Mutating a nanobody against a Rufibacter lipocalin-like protein

A protein surface that mixes carboxylates with nonpolar side chains poses a chemical problem: a binder must cover the greasy parts without stranding charges away from water. Such a site, on a lipocalin-like domain-containing protein from Rufibacter, was the target of a 121-residue nanobody. No structure or outcome here was measured; all were computed.

Target: MLKKSYLLTILAAFVLVFTSCDKDKDKDGEVTPRIDVSQLEKNEWKVTGHIVTATGQEDYDAIEEDYGGDIFASFDGEGEYYLTTESNGSSEFDGSYDVKDEKITWDFPLSIMGQLKGEEESTYTIDKLDKNTFKIVSTATINKVKVTETITFSAE

Starting nanobody: QVQLVESGGGLVQAGGSLRLSCAASGFTVSTAAMAWYRQAPGKEREWVAAISRRGGRTRYADSVKGRFTISRDNAKNTVYLQMNSLKPEDTAVYYCNVLYPAGPFRLVEYWGQGTQVTVSA

In silico complex, binder last:
Amino acid sequence: MLKKSYLLTILAAFVLVFTSCDKDKDKDGEVTPRIDVSQLEKNEWKVTGHIVTATGQEDYDAIEEDYGGDIFASFDGEGEYYLTTESNGSSEFDGSYDVKDEKITWDFPLSIMGQLKGEEESTYTIDKLDKNTFKIVSTATINKVKVTETITFSAE
Amino acid sequence: QVQLVESGGGLVQAGGSLRLSCAASGFTVSTAAMAWYRQAPGKEREWVAAISRRGGRTRYADSVKGRFTISRDNAKNTVYLQMNSLKPEDTAVYYCNVLYPAGPFRLVEYWGQGTQVTVSA
Repeated sequence: MLKKSYLLTILAAFVLVFTSCDKDKDKDGEVTPRIDVSQLEKNEWKVTGHIVTATGQEDYDAIEEDYGGDIFASFDGEGEYYLTTESNGSSEFDGSYDVKDEKITWDFPLSIMGQLKGEEESTYTIDKLDKNTFKIVSTATINKVKVTETITFSAE
Repeated sequence: QVQLVESGGGLVQAGGSLRLSCAASGFTVSTAAMAWYRQAPGKEREWVAAISRRGGRTRYADSVKGRFTISRDNAKNTVYLQMNSLKPEDTAVYYCNVLYPAGPFRLVEYWGQGTQVTVSA
């Protein structure tokens, strides 16, 4: 896809000139709802959305353009998470996470924000977490371009 | 590029033991969970054992619990399957497997070429 390659090229160019200037951003005037963090542990989660927006660019749908299949996540409540390519799959990628102050910090291998910043761990604001939906967002200004990464999970 | 190479298979009598090795390249085994699968003639490939990224969590299929042990040696970048009390039913090609990032948005299963284990009655 020509647009997919063009978007990745632009994002790669930003990575070449980045400096660490990212900070947590306020939500758009939203009253912060209570988040029941224990809900993460109760479900297997399917990645159902992975959108990157950048100023002056069309939105990038990583699932449509790049994912080679489904991705499922589960969280053990003790700081470890697991990814599989099949629901309850036997082959797992395992990593570390920490949830604090309605943010998740984790070494998610499919993080665009982590790749843009050259960081092994990325911090996302938890925008929604209920019985059915887990949605996380990261926003940063990289080389004067505002980039937002949104990842949405649905309960299985 | 990620590669997995199994070795240590062979012919052994029932009740015997073998140790399989999976030499990894293109990544460090301490950064990934790894697994063993097997495929017997005329059957579908089945999972046998797995070891976590940190090495502290091991899992086994019911058919091999208590007889097989998965382990790893980070210095040699190698994962092992110690198989004891072998039965004719353990006869199969054994494969090493890793689920690993293959770019910014993909997790891909990588497989070795397999090593034959034959257990004679």

Residues are numbered sequentially along each chain, not by an antibody scheme. Initially, arginines in the binder's CDR2 paired with target E80, E92 and D107, while CDR3 rested against target I71, L83, F93, P109 and I112. Binder Y37, N97 and E109 hydrogen-bonded to target S91. All mutations were in the binder, and each mutant was built on and compared with the template, the best design up to that point.

1. If tested, the mutant combining S52F, N97T and P104V should come out far behind the template. Binder N97 had hydrogen-bonded to target S91, whereas S52 only grazed target D94, and P104 lay loosely near target P109, L110 and Q115. No reliable complex was obtained, so the damage could not be traced to one mutation.

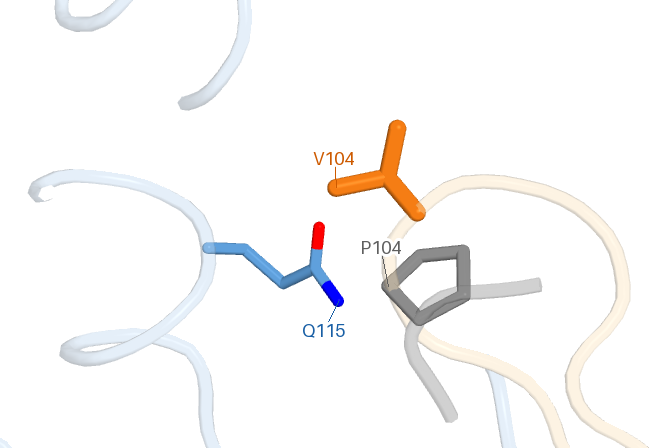
P104V beside target Q115, with the old side chain in gray, the new in orange and target residues in blue. Dashes in these pictures mark polar contacts in a single prediction; the text goes by what most predictions agree on, which may be fewer bonds.

2. With R57F and L99Y, predicted affinity fell steeply, and no convincing binding mode emerged. Binder R57 had lain against target Y82 and formed a salt bridge with E92, which phenylalanine could not do. Binder L99 had fitted against target T85, S91 and E92, where tyrosine may have been too bulky.

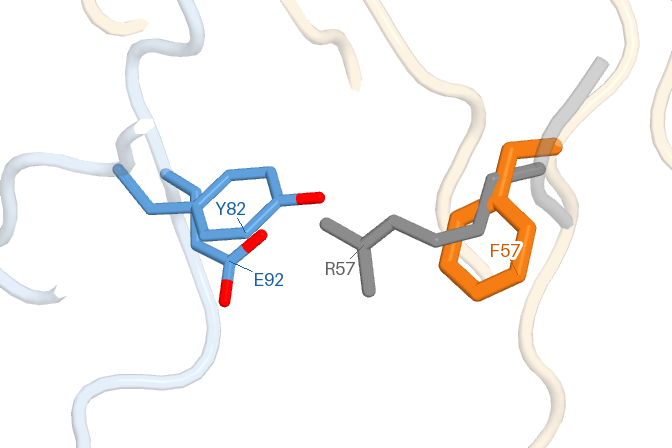
R57F laid onto the earlier pose, with target Y82 and E92.

3. The binder with S52V, R54K and F105M was predicted to underperform the template. Its V52 packed against target D94, and K54 traded the salt bridge with target E80 for one with D107. Binder M105 added target Y67 and L110 to the phenylalanine's contacts with D66 and I112. Elsewhere, binder R57 left target Y82 and E92, and R59 lost its bond to the target S90 backbone. These shifts did not single out a cause.

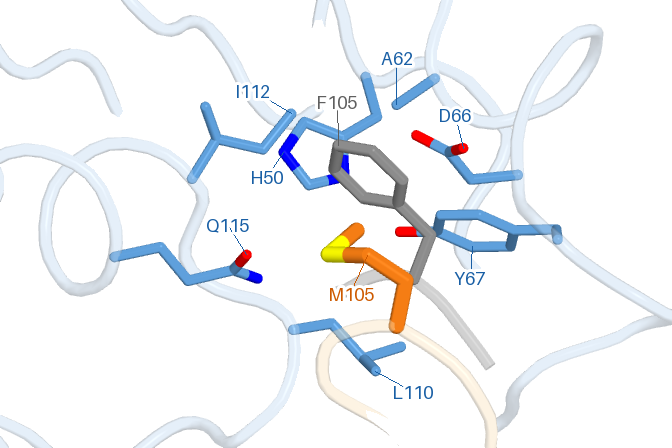
F105M among target H50, A62, D66, Y67, L110, I112 and Q115.

4. The combination of S52M, P101N and L107Q would be expected to finish far behind the template, and it yielded no dependable complex. Binder P101 had rested on target F93 and P109, and binder L107 on target I71, L83 and F93. Placing two polar amides on this nonpolar patch was plausibly costly, although the methionine could also have contributed.

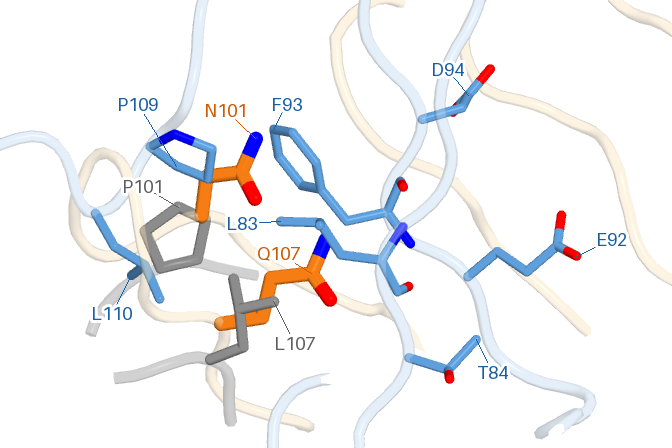
L107Q and P101N laid onto the earlier pose, near target L83, F93, P109 and L110.

5. For R53H with N97I, computed affinity was sharply down, and the binder could not be placed with confidence. Binder R53 had made backbone hydrogen bonds with target D94 and a salt bridge with target D107. Histidine, shorter and mostly neutral, was unlikely to keep that bridge, and isoleucine could not reproduce the bond from binder N97 to target S91.

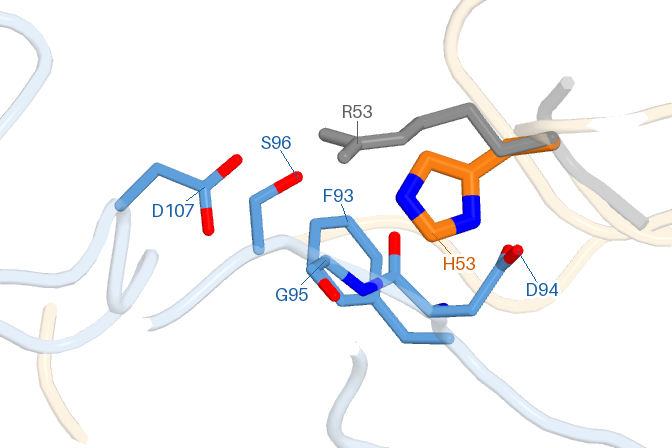
R53H laid onto the earlier pose, with target F93, D94, G95, S96 and D107.

6. The binder with F105E was predicted to fall far short of the template, and no trustworthy complex formed in the model. The phenylalanine in CDR3 had packed against target D66 and I112. Glutamate presumably suffered twice, giving up nonpolar contact and bringing a negative charge toward an aspartate.

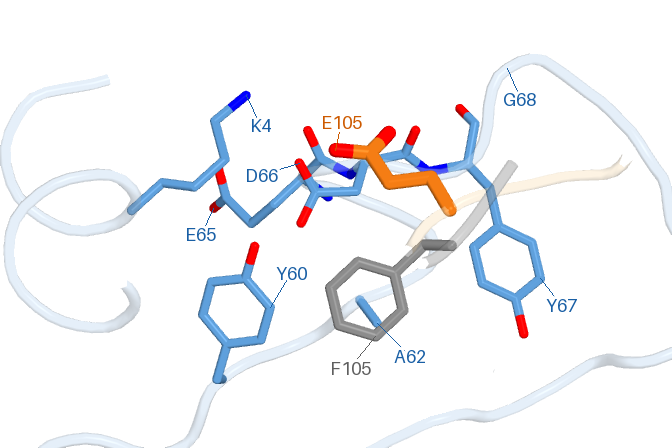
F105E laid onto the earlier pose, near target Y60, A62, E65, D66 and Y67.

7. Put to the test, S52R should come out ahead of the template. Where serine had only brushed target D94, arginine packed against both D94 and Y82. Binder R57 gave up target Y82 and E92, and R59 lost its bond to target S90, which binder Y37 now touched. A long, positive side chain apparently suited this acidic strand surface well enough to offset the losses. S52R entered the template.

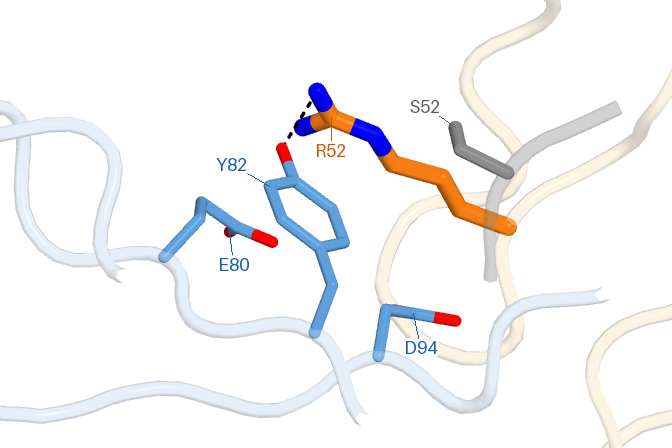
S52R with target E80, Y82 and D94.

8. With R54G, R57Y and L99Y, predicted affinity dropped steeply, leaving no credible binding mode. Binder R54 had by now settled along target D94, G95 and S96, with a salt bridge to D107, while R57 scarcely reached target E80. Binder L99 had packed on target E92 and F93. Losing two positive charges and enlarging the leucine were both possible causes.

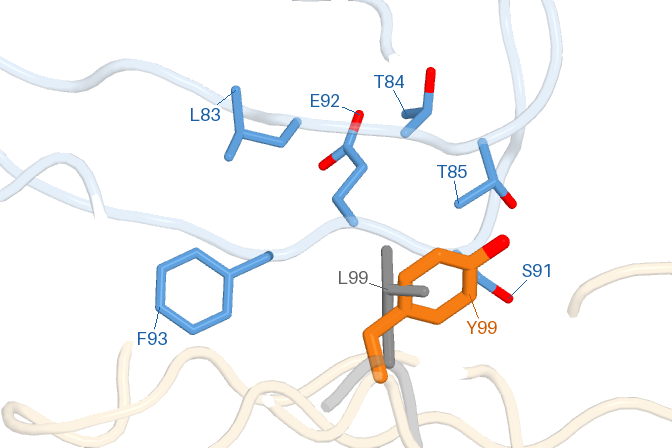
L99Y laid onto the earlier pose, near target L83, T85, S91, E92 and F93.

9. The binder with R54K and P104G was predicted to roughly match the template, which was retained. Lysine preserved the backbone bond to target D94 and the salt bridge to target D107, and glycine, like proline, made only glancing contacts. Binder F105 shifted from target H50, Y60 and A62 toward Q115. Lysine thus seemed an adequate substitute for arginine here.

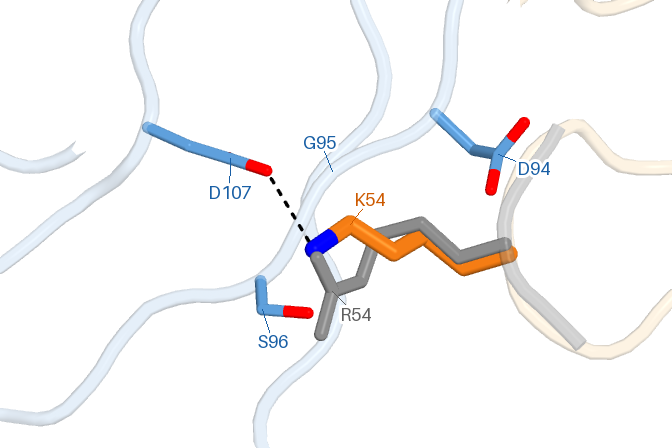
R54K with target D94, G95, S96 and D107.

10. A mutant carrying G55R, R57K and F105M would be expected to come out ahead of the template. Binder position 55, previously without a stable contact, gained a salt bridge to target E80, while K57 held no lasting partner. Binder M105 kept target H50, A62, D66, Y67 and I112, losing L7 and Y60 but adding L110. The backbone of binder P104 also bonded to target Q115. The new charge pair was a plausible contributor, though it was not isolated. All three mutations were carried forward.

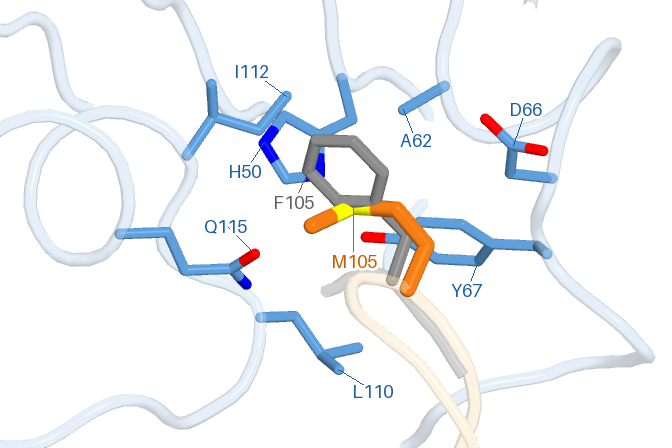
F105M among target H50, A62, D66, Y67, L110, I112 and Q115.

11. For R54K with Y100L, computed affinity went up. Binder K54 kept the hydrogen bond to target S96 and packed against E80 instead of G95, losing the backbone bond to D94. Neither tyrosine nor leucine at binder position 100 held a steady contact. Binder K57 gained a salt bridge to target E78 and R59 regained the target S90 backbone, while L107 left target F93. Any benefit may therefore have been indirect. Both mutations joined the template.

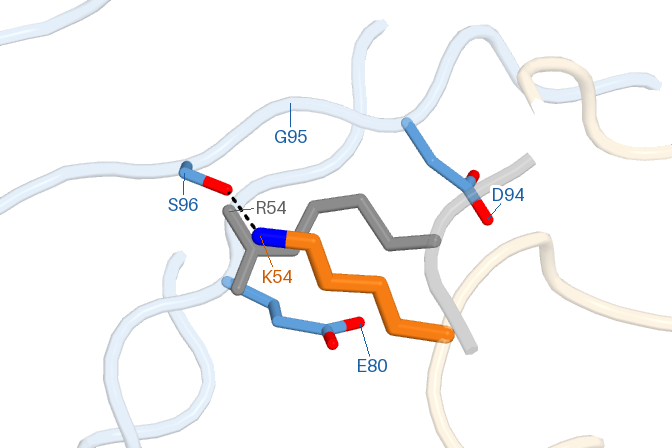
R54K with target E80, D94, G95 and S96.

12. The binder with A33T and R52K was predicted to underperform the template by a wide margin. In CDR1, T33 gained a hydrogen bond to target D94. Binder K52 kept the arginine's contacts with target Y82 and E92 and added a hydrogen bond to Y82, but no longer packed on D94. Binder R55 and K57 both lost target E78, and R59 lost target S90. The new bonds apparently did not repay this loosening of CDR2.

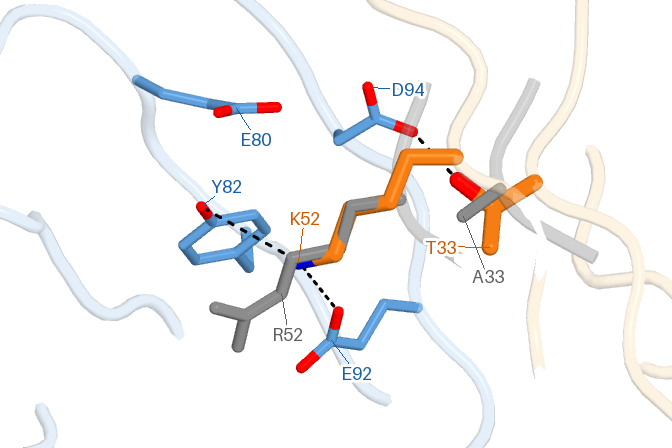
R52K and A33T with target E80, Y82, E92 and D94.

13. If tested, P104G with L107F should finish behind the template. Binder F107 retained target I71 and L83 and also reached F93, P109 and L110. Glycine, however, lost the proline's packing on target Y6 and its backbone bond to Q115. P104G had been part of a neutral mutant before those contacts formed, so their loss may have mattered, but the larger ring could also have strained the fit.

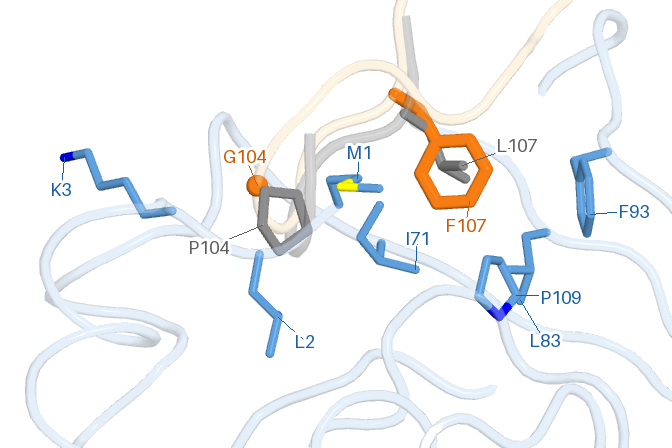
L107F and P104G, with target residues including I71, L83, F93 and P109.

14. With R55D, predicted affinity fell sharply. The arginine had by then formed a salt bridge with target D76 and a hydrogen bond to the target E78 backbone. Aspartate lost both and lay near the like charge of target E80. Binder K54 gained a salt bridge to target D107, but R52 lost its own to target E92. Charge reversal beside this acidic cluster was the likely cause.

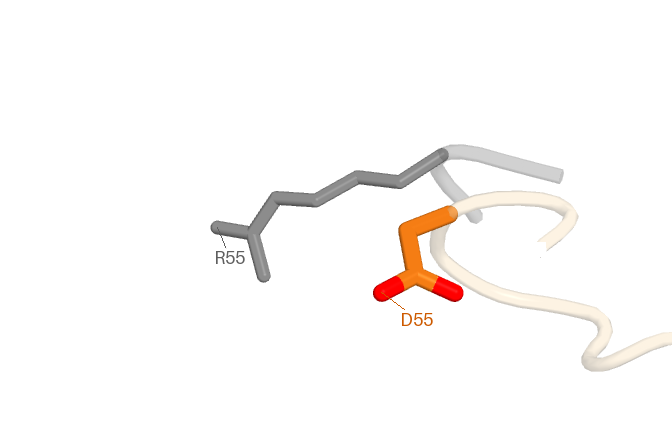
R55D, with the old binder laid onto the new pose and no target residue close enough to be drawn.

15. The binder with R53G was predicted to be far weaker than the template. Glycine kept one backbone bond to target D94 but lost the packing on D94 and G95, the hydrogen bond to S96 and the salt bridge to D107. Binder R52 also slipped off target D94. The arginine side chain thus appeared to anchor CDR2.

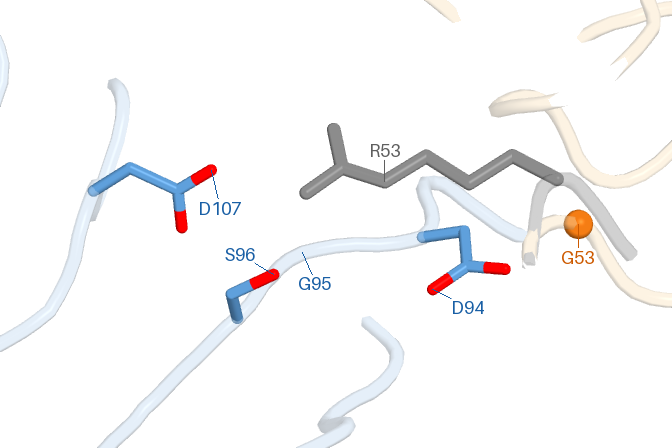
R53G with target D94, G95, S96 and D107.

The best design overall was mutant 11, which carried S52R, R54K, G55R, R57K, Y100L and F105M. It was predicted to bind far better than the starting nanobody, through a confidently modelled interface.

Final nanobody: QVQLVESGGGLVQAGGSLRLSCAASGFTVSTAAMAWYRQAPGKEREWVAAIRRKRGKTRYADSVKGRFTISRDNAKNTVYLQMNSLKPEDTAVYYCNVLLPAGPMRLVEYWGQGTQVTVSA

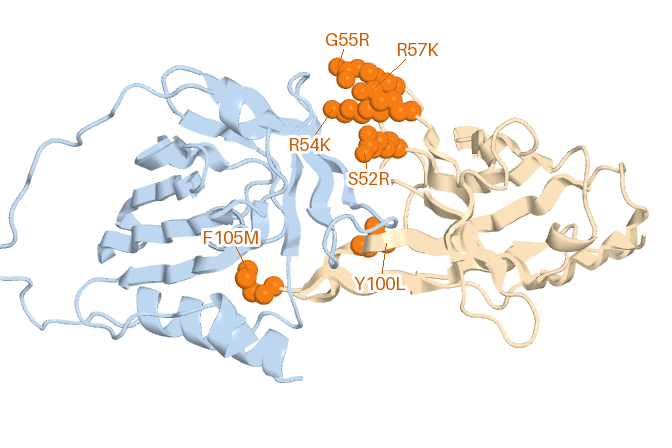
The final complex, with the target in pale blue, the binder in pale orange and the mutated side chains as orange spheres.

Against this target, the predictions favored long, positive side chains in CDR2. The clearest cases were arginines at binder position 52, against target Y82, E92 and D94; at 53, against target D94, S96 and D107; and at 55, against target D76 and E78. Lysine served at binder positions 54 and 57, and R59 added another bridge to target E92.

In CDR3, the favored designs kept nonpolar side chains: L99 and P101 on target F93, L107 on target I71 and L83, and methionine or phenylalanine at 105 against target D66 and I112. They also retained binder P104 near target Y6 and Q115, W47 on target S90, and the hydrogen bonds from Y37, N97 and E109 to target S91.

The predictions argued most directly against acidic residues at binder positions 55 and 105, and against removing the side chain of R53. Tyrosine at 99, polar residues at 101 and 107, and replacements of N97 were also suspect, though each appeared only alongside other mutations.